Designing a minibinder against an Rrf2 family transcriptional regulator

How does a small helical protein hold a surface where oily side chains lie among charges and hydroxyl groups? Burying hydrocarbon is generally rewarding, but a polar group stripped of its water needs a new partner. That is the problem posed by our target, an Rrf2 family transcriptional regulator from Planctomycetota. Nothing here is measured; every structure and every outcome is computed.

Here is the target: MLSTTSEYALRIMIALTEAGGDSMTTEQIGNFTNVPVDYAGKVLQWLGRAQLVRGRRGRGGGFKLSCDPNATSLLDIVNVIDPLQRITSCPLERDQHKDKLCALHRRIDEVIAQLEDSLRSMTLTSVVEEGDGEPSLCQPSNNGGESQPGVSNREVARQPAAGPSQPQ

And here is our starting binder, with 71 residues in three helices: SILADVLLEFMREYPDDEEAYEQVAEVYYWQFLKQLKRQREMGLGPEEPEREYREFERRYNEVLEENRRRS

Computed backbone of the complex, before any changes:
């Protein structure tokens, strides 16, 4: 089943995708995603080992994507952190309630399969684009701003009101 | 979590089935132990899995009481 660490990794990767190639420090990432900063630091190390993010040292340093967000699915990220495991047999098999236990394990496995299919079908880019105009699911404060299906932080900071220009 | 929701819904469908209750608790406990192991491998503490486990226990007991009232 999807672990807390996997959820945090997804939030982090979506935030970096929204940053559009700009770096974010570990503190910025933790604050932006509502992930404890020390926790985010360790997750970023694992994402870096998988070459999903790249760290930079020095002034203006931080983390940015080193993967293609158009080709990286949410399932790819989960498989790096804590892969979902399908239940193909009844690991808690007992003689007393075999039919009910099989039903429970089958129900859990169906949920896992649906989750895998959903995560496989979504890319980092698609998740960011789908959320345009809505607050983030993970937003703790009032200014969710614009689009983020799972995280809205970049949109809040980015767009002028209805302005036609991007003079920034 | 999604797992907790599935397990607790299963308990509601089988009220007064003590073996179903025991298996629900056992499934969640094994997932909790697995999360603890993964946390250690990543250099993370047990606080998040422990908090989730306590929340599951609270919800589990609520479902038990609800089922008792229905029967």
């Amino acid at each position: 089943m999807l672990s807390t660490t996997s959820e945090y990794a997804l939030r982090i990767m979506i935030a970096l995708t929204e940053a559009g190639g700009d770096s974010m420090t570990t503190e910025q990432i933790g604050n932006f995603t509502n992930v404890p900063v020390d926790y985010a630091g360790k997750v970023l190390q694992w994402l870096g080992r998988a070459q999903l993010v790249r760290g930079r040292r020095g002034r203006g340093g931080g983390f940015k994507l080193s993967c293609d967000p158009n080709a990286t699915s949410l399932l790819d990220i989960v498989n790096v952190i804590d892969p979902l495991q399908r239940i193909t047999s009844c690991p808690l098999e007992r003689d007393q309630h075999k039919d009910k236990l099989c039903a429970l394990h089958r129900r859990i496995d169906e949920v896992i399969a649906q989750l895998e299919d959903s995560l496989r079908s979504m890319t980092l880019t698609s998740v960011v684009e789908e959320g345009d105009g809505e607050p983030s699911l993970c937003q703790p404060s009032n200014n969710g701003g614009e689009s983020q299906p799972g995280v809205s932080n970049r949109e809040v900071a980015r767009q002028p009101a209805a302005g036609p220009s991007q003079p920034q | 979590s999604i797992l907790a929701d599935v397990l607790l819904e299963f308990m509601r469908e089988y009220p007064d089935d003590e073996e179903a209750y025991e298996q629900v608790a056992e499934v969640y406990y094994w997932q909790f132990l697995k999360q603890l192991k993964r946390q250690r491998e990543m250099g993370l503490g047990p606080e998040e899995p422990e908090r989730e486990y306590r929340e599951f226990e609270r919800r589990y007991n609520e479902v038990l009481e609800e089922n008792r009232r229905r029967s």

At one end of the interface, the binder's first helix lies along the target helix running from K100 to V111. At the other, binder M42, L44 and E48 meet a patch formed by target T4, T5, Y8, Y39, K42, W46 and I81. We compare each variant with the best design so far, which we call the reference.

We begin with E9Y and F10I, and the result is a predicted loss of binding. In the reference, binder E9 only grazes target R107, while F10 rests against target K100 and L104. Isoleucine may cover that surface less well than a flat ring, but the variant cannot be placed reliably, so its contacts are unknown.

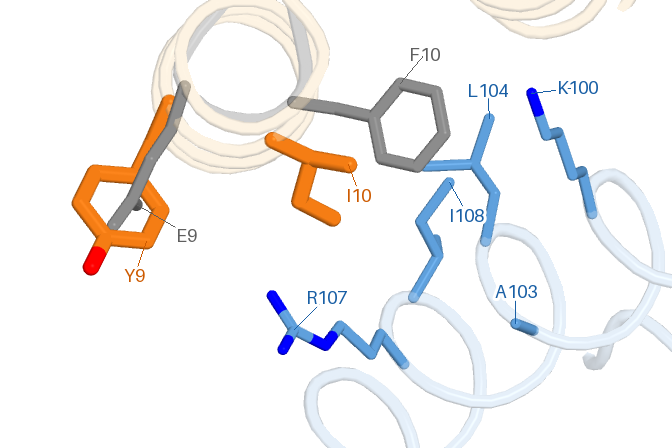
Binder F10I and E9Y near target K100, L104 and R107, with old side chains gray, new ones orange and target residues blue. The close-ups each come from a single predicted structure, whose polar contacts are dashed; a bond that most other predictions lack is treated as absent in the text.

Next, the binder is altered by E13D and M42V, and its modelled grip loosens. Binder E13 forms a salt bridge with target R107, and M42 nestles among target T5, W46 and I81. Both replacements are shorter and might fall short of those partners, though no dependable binding arrangement emerges to confirm it.

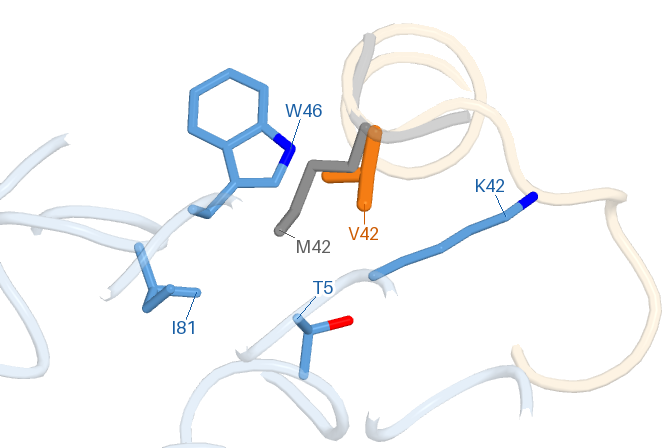
Binder M42V, laid onto the earlier pose, with target T5, W46 and I81.

For F10A with L44M, the prediction is unfavorable. Alanine removes the ring that meets target K100 and L104, while flexible methionine replaces the leucine lying against target Y39 and K42. With the variant's position uncertain, either substitution could be responsible.

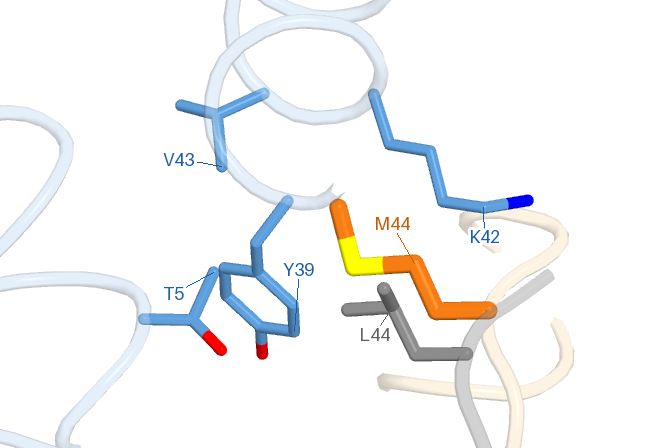
Binder L44M with target T5, Y39, K42 and V43.

When we examine F10H with M42W, computed binding falls below the reference. Histidine offers a more polar ring to target L104, and tryptophan needs more room than methionine beside target W46 and I81. Both are plausible costs, but the modelled complex is too uncertain to show either.

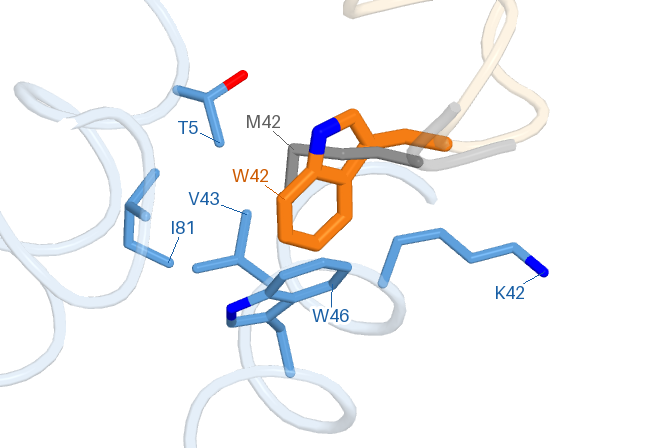
Binder M42W with target T5, W46 and I81.

Introducing V24A and L44Y greatly loosens the predicted grip. Binder V24 only brushes target L104, whereas L44 sits against target Y39 and K42. Tyrosine may fit poorly there, or alanine may weaken the binder's own packing; we have no trustworthy pose to consult.

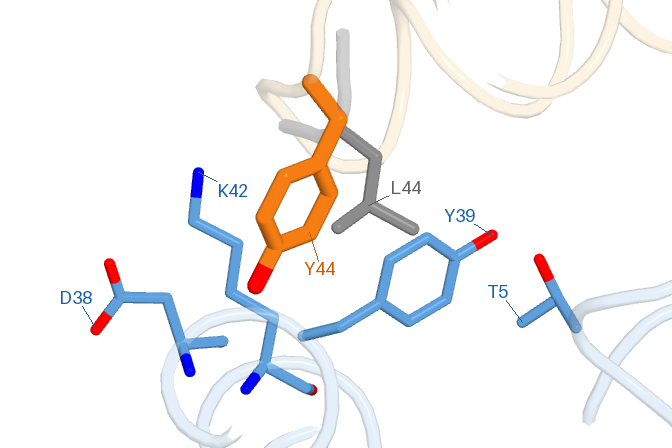
Binder L44Y, laid onto the earlier pose, with target T5, Y39 and K42.

The computed verdict on D17N with L44P is strongly unfavorable. Asparagine lacks the charge that pairs binder D17 with target K100, and proline constrains the loop facing target Y39 and K42. Those are chemical expectations only, since this variant has no convincing placement either.

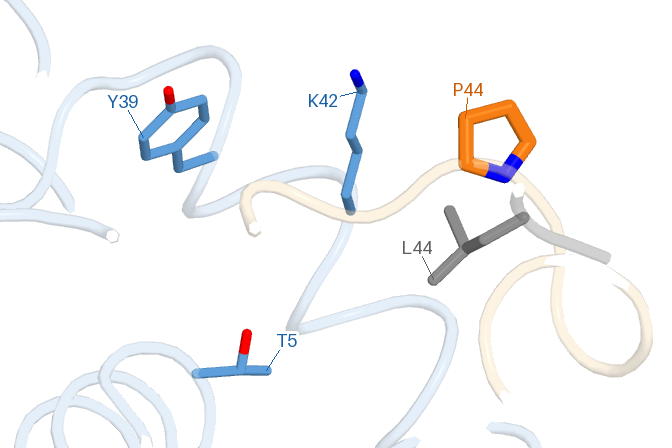
Binder L44P with target T5, Y39 and K42.

For W30E with E57L, the result is predicted binding about level with the reference. Neither binder position keeps a steady contact with the target, before or after, which fits that outcome even though the pose moves. The starting design remains our reference.

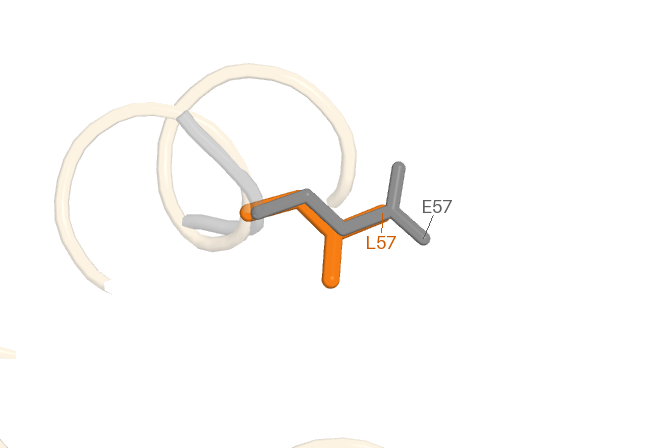
Binder E57L, with the old binder laid onto the new pose and no target residue close enough to draw.

Now the binder takes Q31W and E48I, and its predicted grip tightens. Binder Q31 has no steady partner, but in the shifted pose W31 lies against target M1 and S3. Binder I48 keeps the contacts with target T4 and Y39, and trades glutamate's hydrogen bond to target Y8 for packing against it. Both substitutions plausibly bury more nonpolar surface, and both go forward in the new reference.

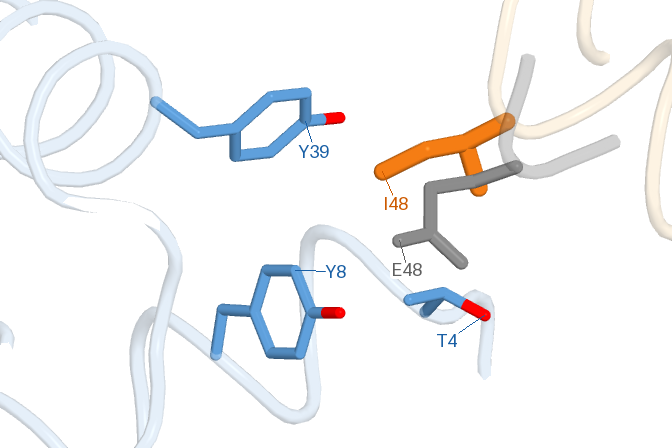
Binder E48I with target T4, Y8 and Y39.

For W31L with G43W, the prediction is strongly unfavorable. Leucine loses the contacts with target M1 and S3, and the hydrogen bond from binder Q35 to target D82 disappears too. Binder W43 hydrogen-bonds to target K42, which glycine only skims, but it does so through its backbone. The large ring at position 31 looks useful, although replacing a loop glycine may carry its own cost.

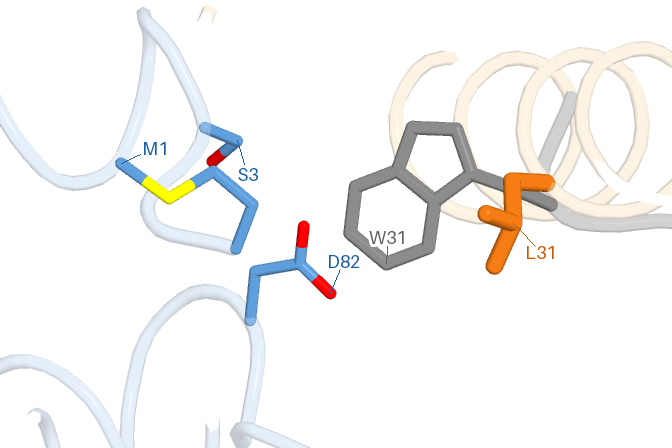
Binder W31L with target M1, S3 and D82.

Examining F10A with K34Y, we find a large loss in predicted binding. In this reference, binder F10 covers target K100, A103 and L104, while K34 scarcely reaches target Q85. Losing the phenyl ring is the natural suspect, but the variant yields no reliable geometry to check that against.

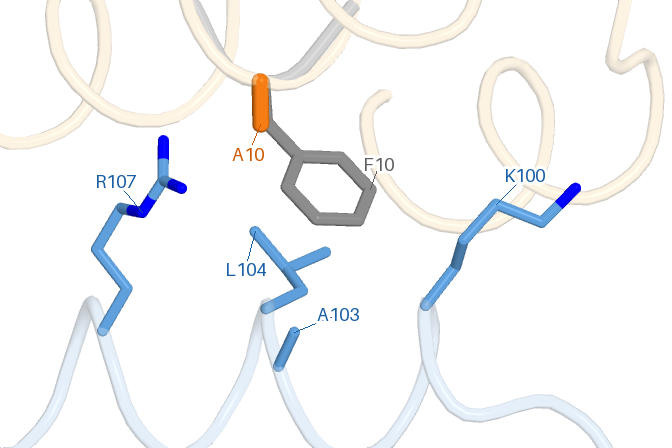
Binder F10A, laid onto the earlier pose, with target K100, A103 and L104.

With Q23E and Q39N, the modelled grip tightens. Binder E23 stays against target L101 and adds a hydrogen bond to target H105, for which a carboxylate is a good acceptor. The shorter amide of binder N39 preserves the hydrogen bonds to target T5 and Y39. As the pose adjusts, binder F10 reaches target L101 and binder E19 forms a salt bridge with target K100. The benefit may be spread across these contacts, and the pair joins the reference.

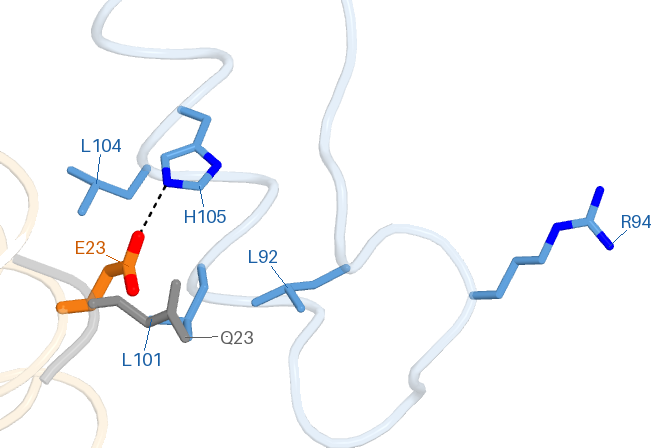
Binder Q23E with target L101, L104 and H105.

The computed call on L3G with L44F is strongly unfavorable. Binder F44 adds target T5 and V43 to leucine's partners, Y39 and K42. Glycine, however, gives up target I108 and nearly all contact with target M1. The binder moves, gaining some contacts but losing those from its I2 to target M1, F10 to target L101 and E19 to target K100. Glycine may also destabilize the first helix, outweighing anything the added ring offers.

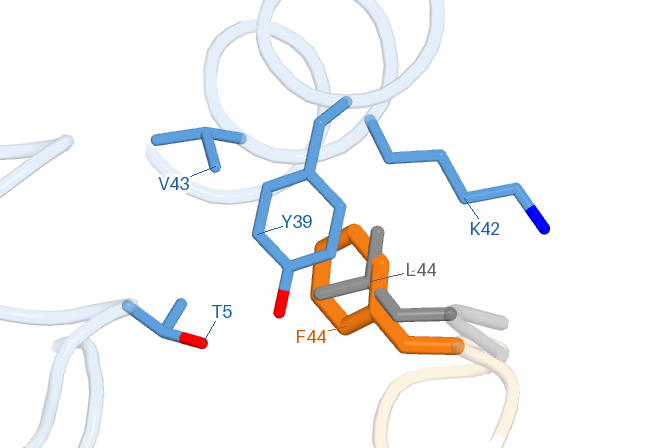
Binder L44F with target T5, Y39, K42 and V43.

Turning to F10N with E19G, we see a loss in predicted binding. Binder N10 keeps target L104 but lets go of K100 and L101. Glycine removes binder E19's salt bridges to target K98 and K100. In the shifted pose, hydrogen bonds from binder E23 to target H105 and binder N39 to target T5 also vanish, so the damage seems to spread.

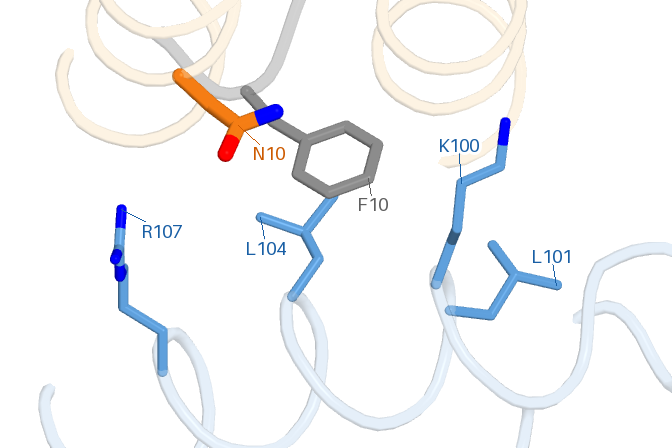
Binder F10N with target K100, L101 and L104.

The binder is next altered by Y14H and A20V, and its predicted hold strengthens. Binder H14 leans on target K100 as tyrosine does, and V20, like alanine, only grazes target K100 and L101. Elsewhere, binder F10 exchanges target L101 for A103 and R107, while binder E19 loses its bridge to target K100. These contacts do not clearly explain the gain. Both substitutions enter the reference.

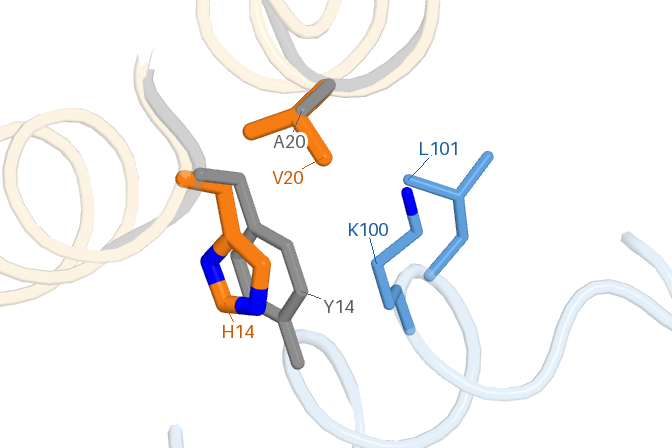
Binder A20V and Y14H with target K100 and L101, the old binder laid onto the new pose.

For Q35Y with E47Q, the prediction is unfavorable. Binder Q35 hydrogen-bonds to target D82, whereas tyrosine rests against target S3 instead. Position 47 loses only a glancing contact with target P160, and binder F10 slips off target A103. The amide's polar pairing may be worth more than the ring's packing.

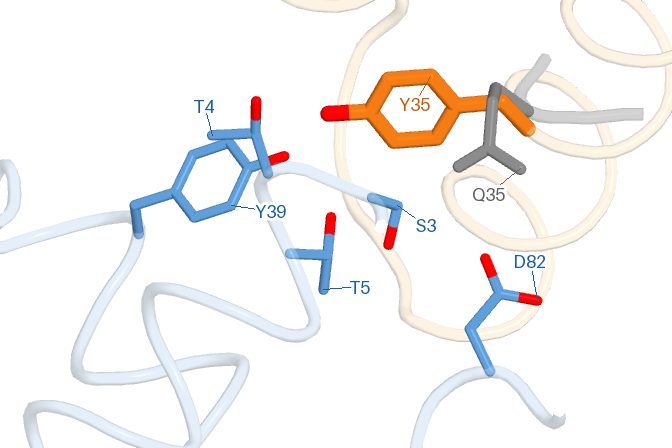
Binder Q35Y with target S3, T5 and D82.

With E13Q and M42V, the result is a large drop in computed binding. Neutral glutamine cannot keep the salt bridge to target R107, and valine retains target W46 but misses T5 and I81. The pose shifts, and binder V6 and F10 also leave target R107. Alongside the earlier E13D and M42V variant, this suggests that reach matters at position 42, and perhaps charge at position 13.

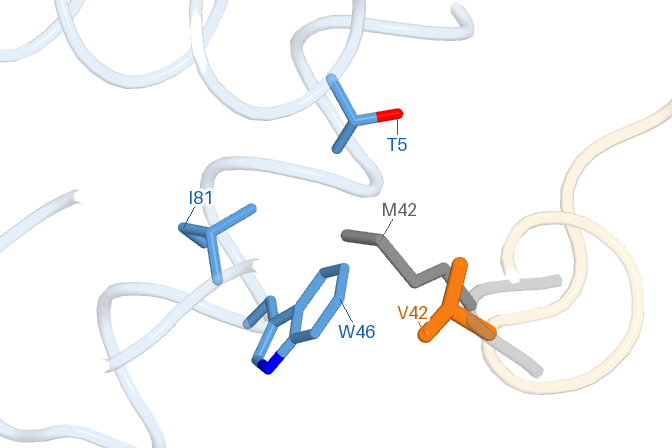
Binder M42V with target T5, W46 and I81.

Introducing L3M and R54H leaves the modelled grip about as it was. Methionine meets target M1 and I108 just as leucine does, and histidine gives up only faint contacts with target P160 and A161. Other contacts rearrange, including loss of the bond from binder Q35 to target D82. Position 3 appears to tolerate another sizeable nonpolar chain, but the reference stays unchanged.

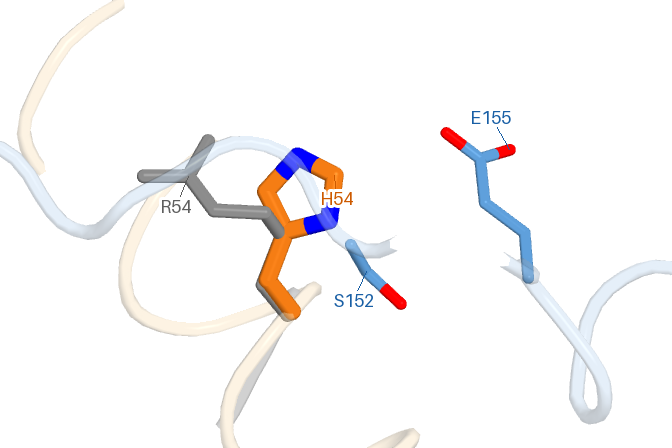
Binder R54H with target S152 and E155, the old binder laid onto the new pose.

The computed verdict on E13L with R54K is unfavorable. Leucine abolishes the salt bridge to target R107, and binder V6 and F10 again lose that arginine as the pose moves. Lysine sheds the same marginal contacts as histidine did at position 54, so the missing carboxylate is the likelier cause.

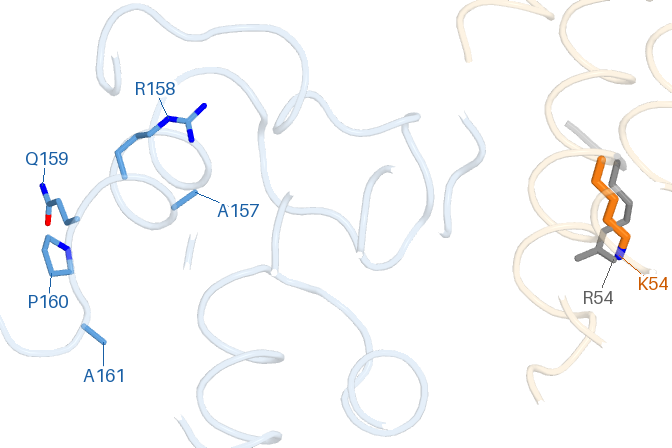
Binder R54K with target R158, P160 and A161.

When we examine E23Q with I48E, two reversions, predicted binding falls far below the reference. Binder Q23 still touches target L101 but loses the hydrogen bond to H105. Binder E48 keeps target T4 and Y39 but loses Y8, and the shifted pose takes binder F10 off target K100 and R107. This supports keeping E23 and I48 together, without telling us which matters more.

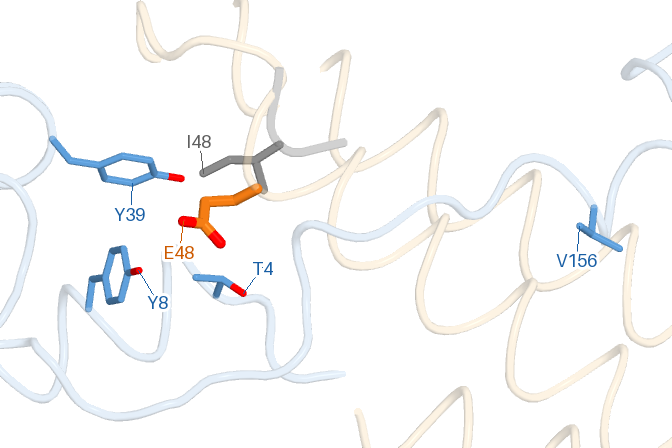
Binder I48E with target T4, Y8 and Y39.

The best design overall therefore carries Y14H, A20V, Q23E, Q31W, Q39N and E48I. Its interface is modelled with confidence, and it is predicted to bind far better than the starting design.

Here is its sequence: SILADVLLEFMREHPDDEEVYEEVAEVYYWWFLKQLKRNREMGLGPEIPEREYREFERRYNEVLEENRRRS

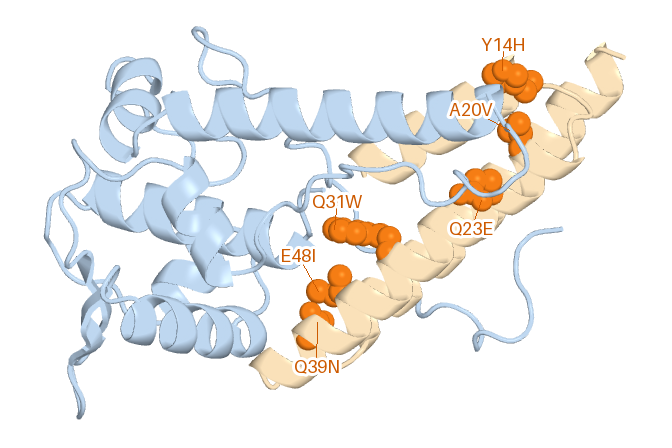
The whole final complex, with the target pale blue, the binder pale orange and side chains that differ from the start as orange spheres.

So what does this target want? Because substitutions come in pairs, each preference is an inference. Along the target helix, the predictions favor a substantial nonpolar chain at binder position 3, against target M1 and I108, and phenylalanine at position 10, over target L104. Around these they favor carboxylates: binder E13 for target R107, D17 for target K100, E19 for target K98 and E23 for target H105. Binder H14 and V20 are favored as a pair, for unclear reasons.

Across the rest of the site, the predictions favor tryptophan at binder position 31 against target M1 and S3, and amides at 35 and 39 for target D82 and Y39. They also favor methionine at binder position 42 reaching target T5, W46 and I81, leucine at 44 against target Y39 and K42, and isoleucine at 48 beside target Y8. The changes they suggest avoiding in the binder are stripping the side chain from position 3, replacing the rings at 10 or 31, neutralizing 13 or 23, shortening 42, and disturbing the loop's G43 and L44.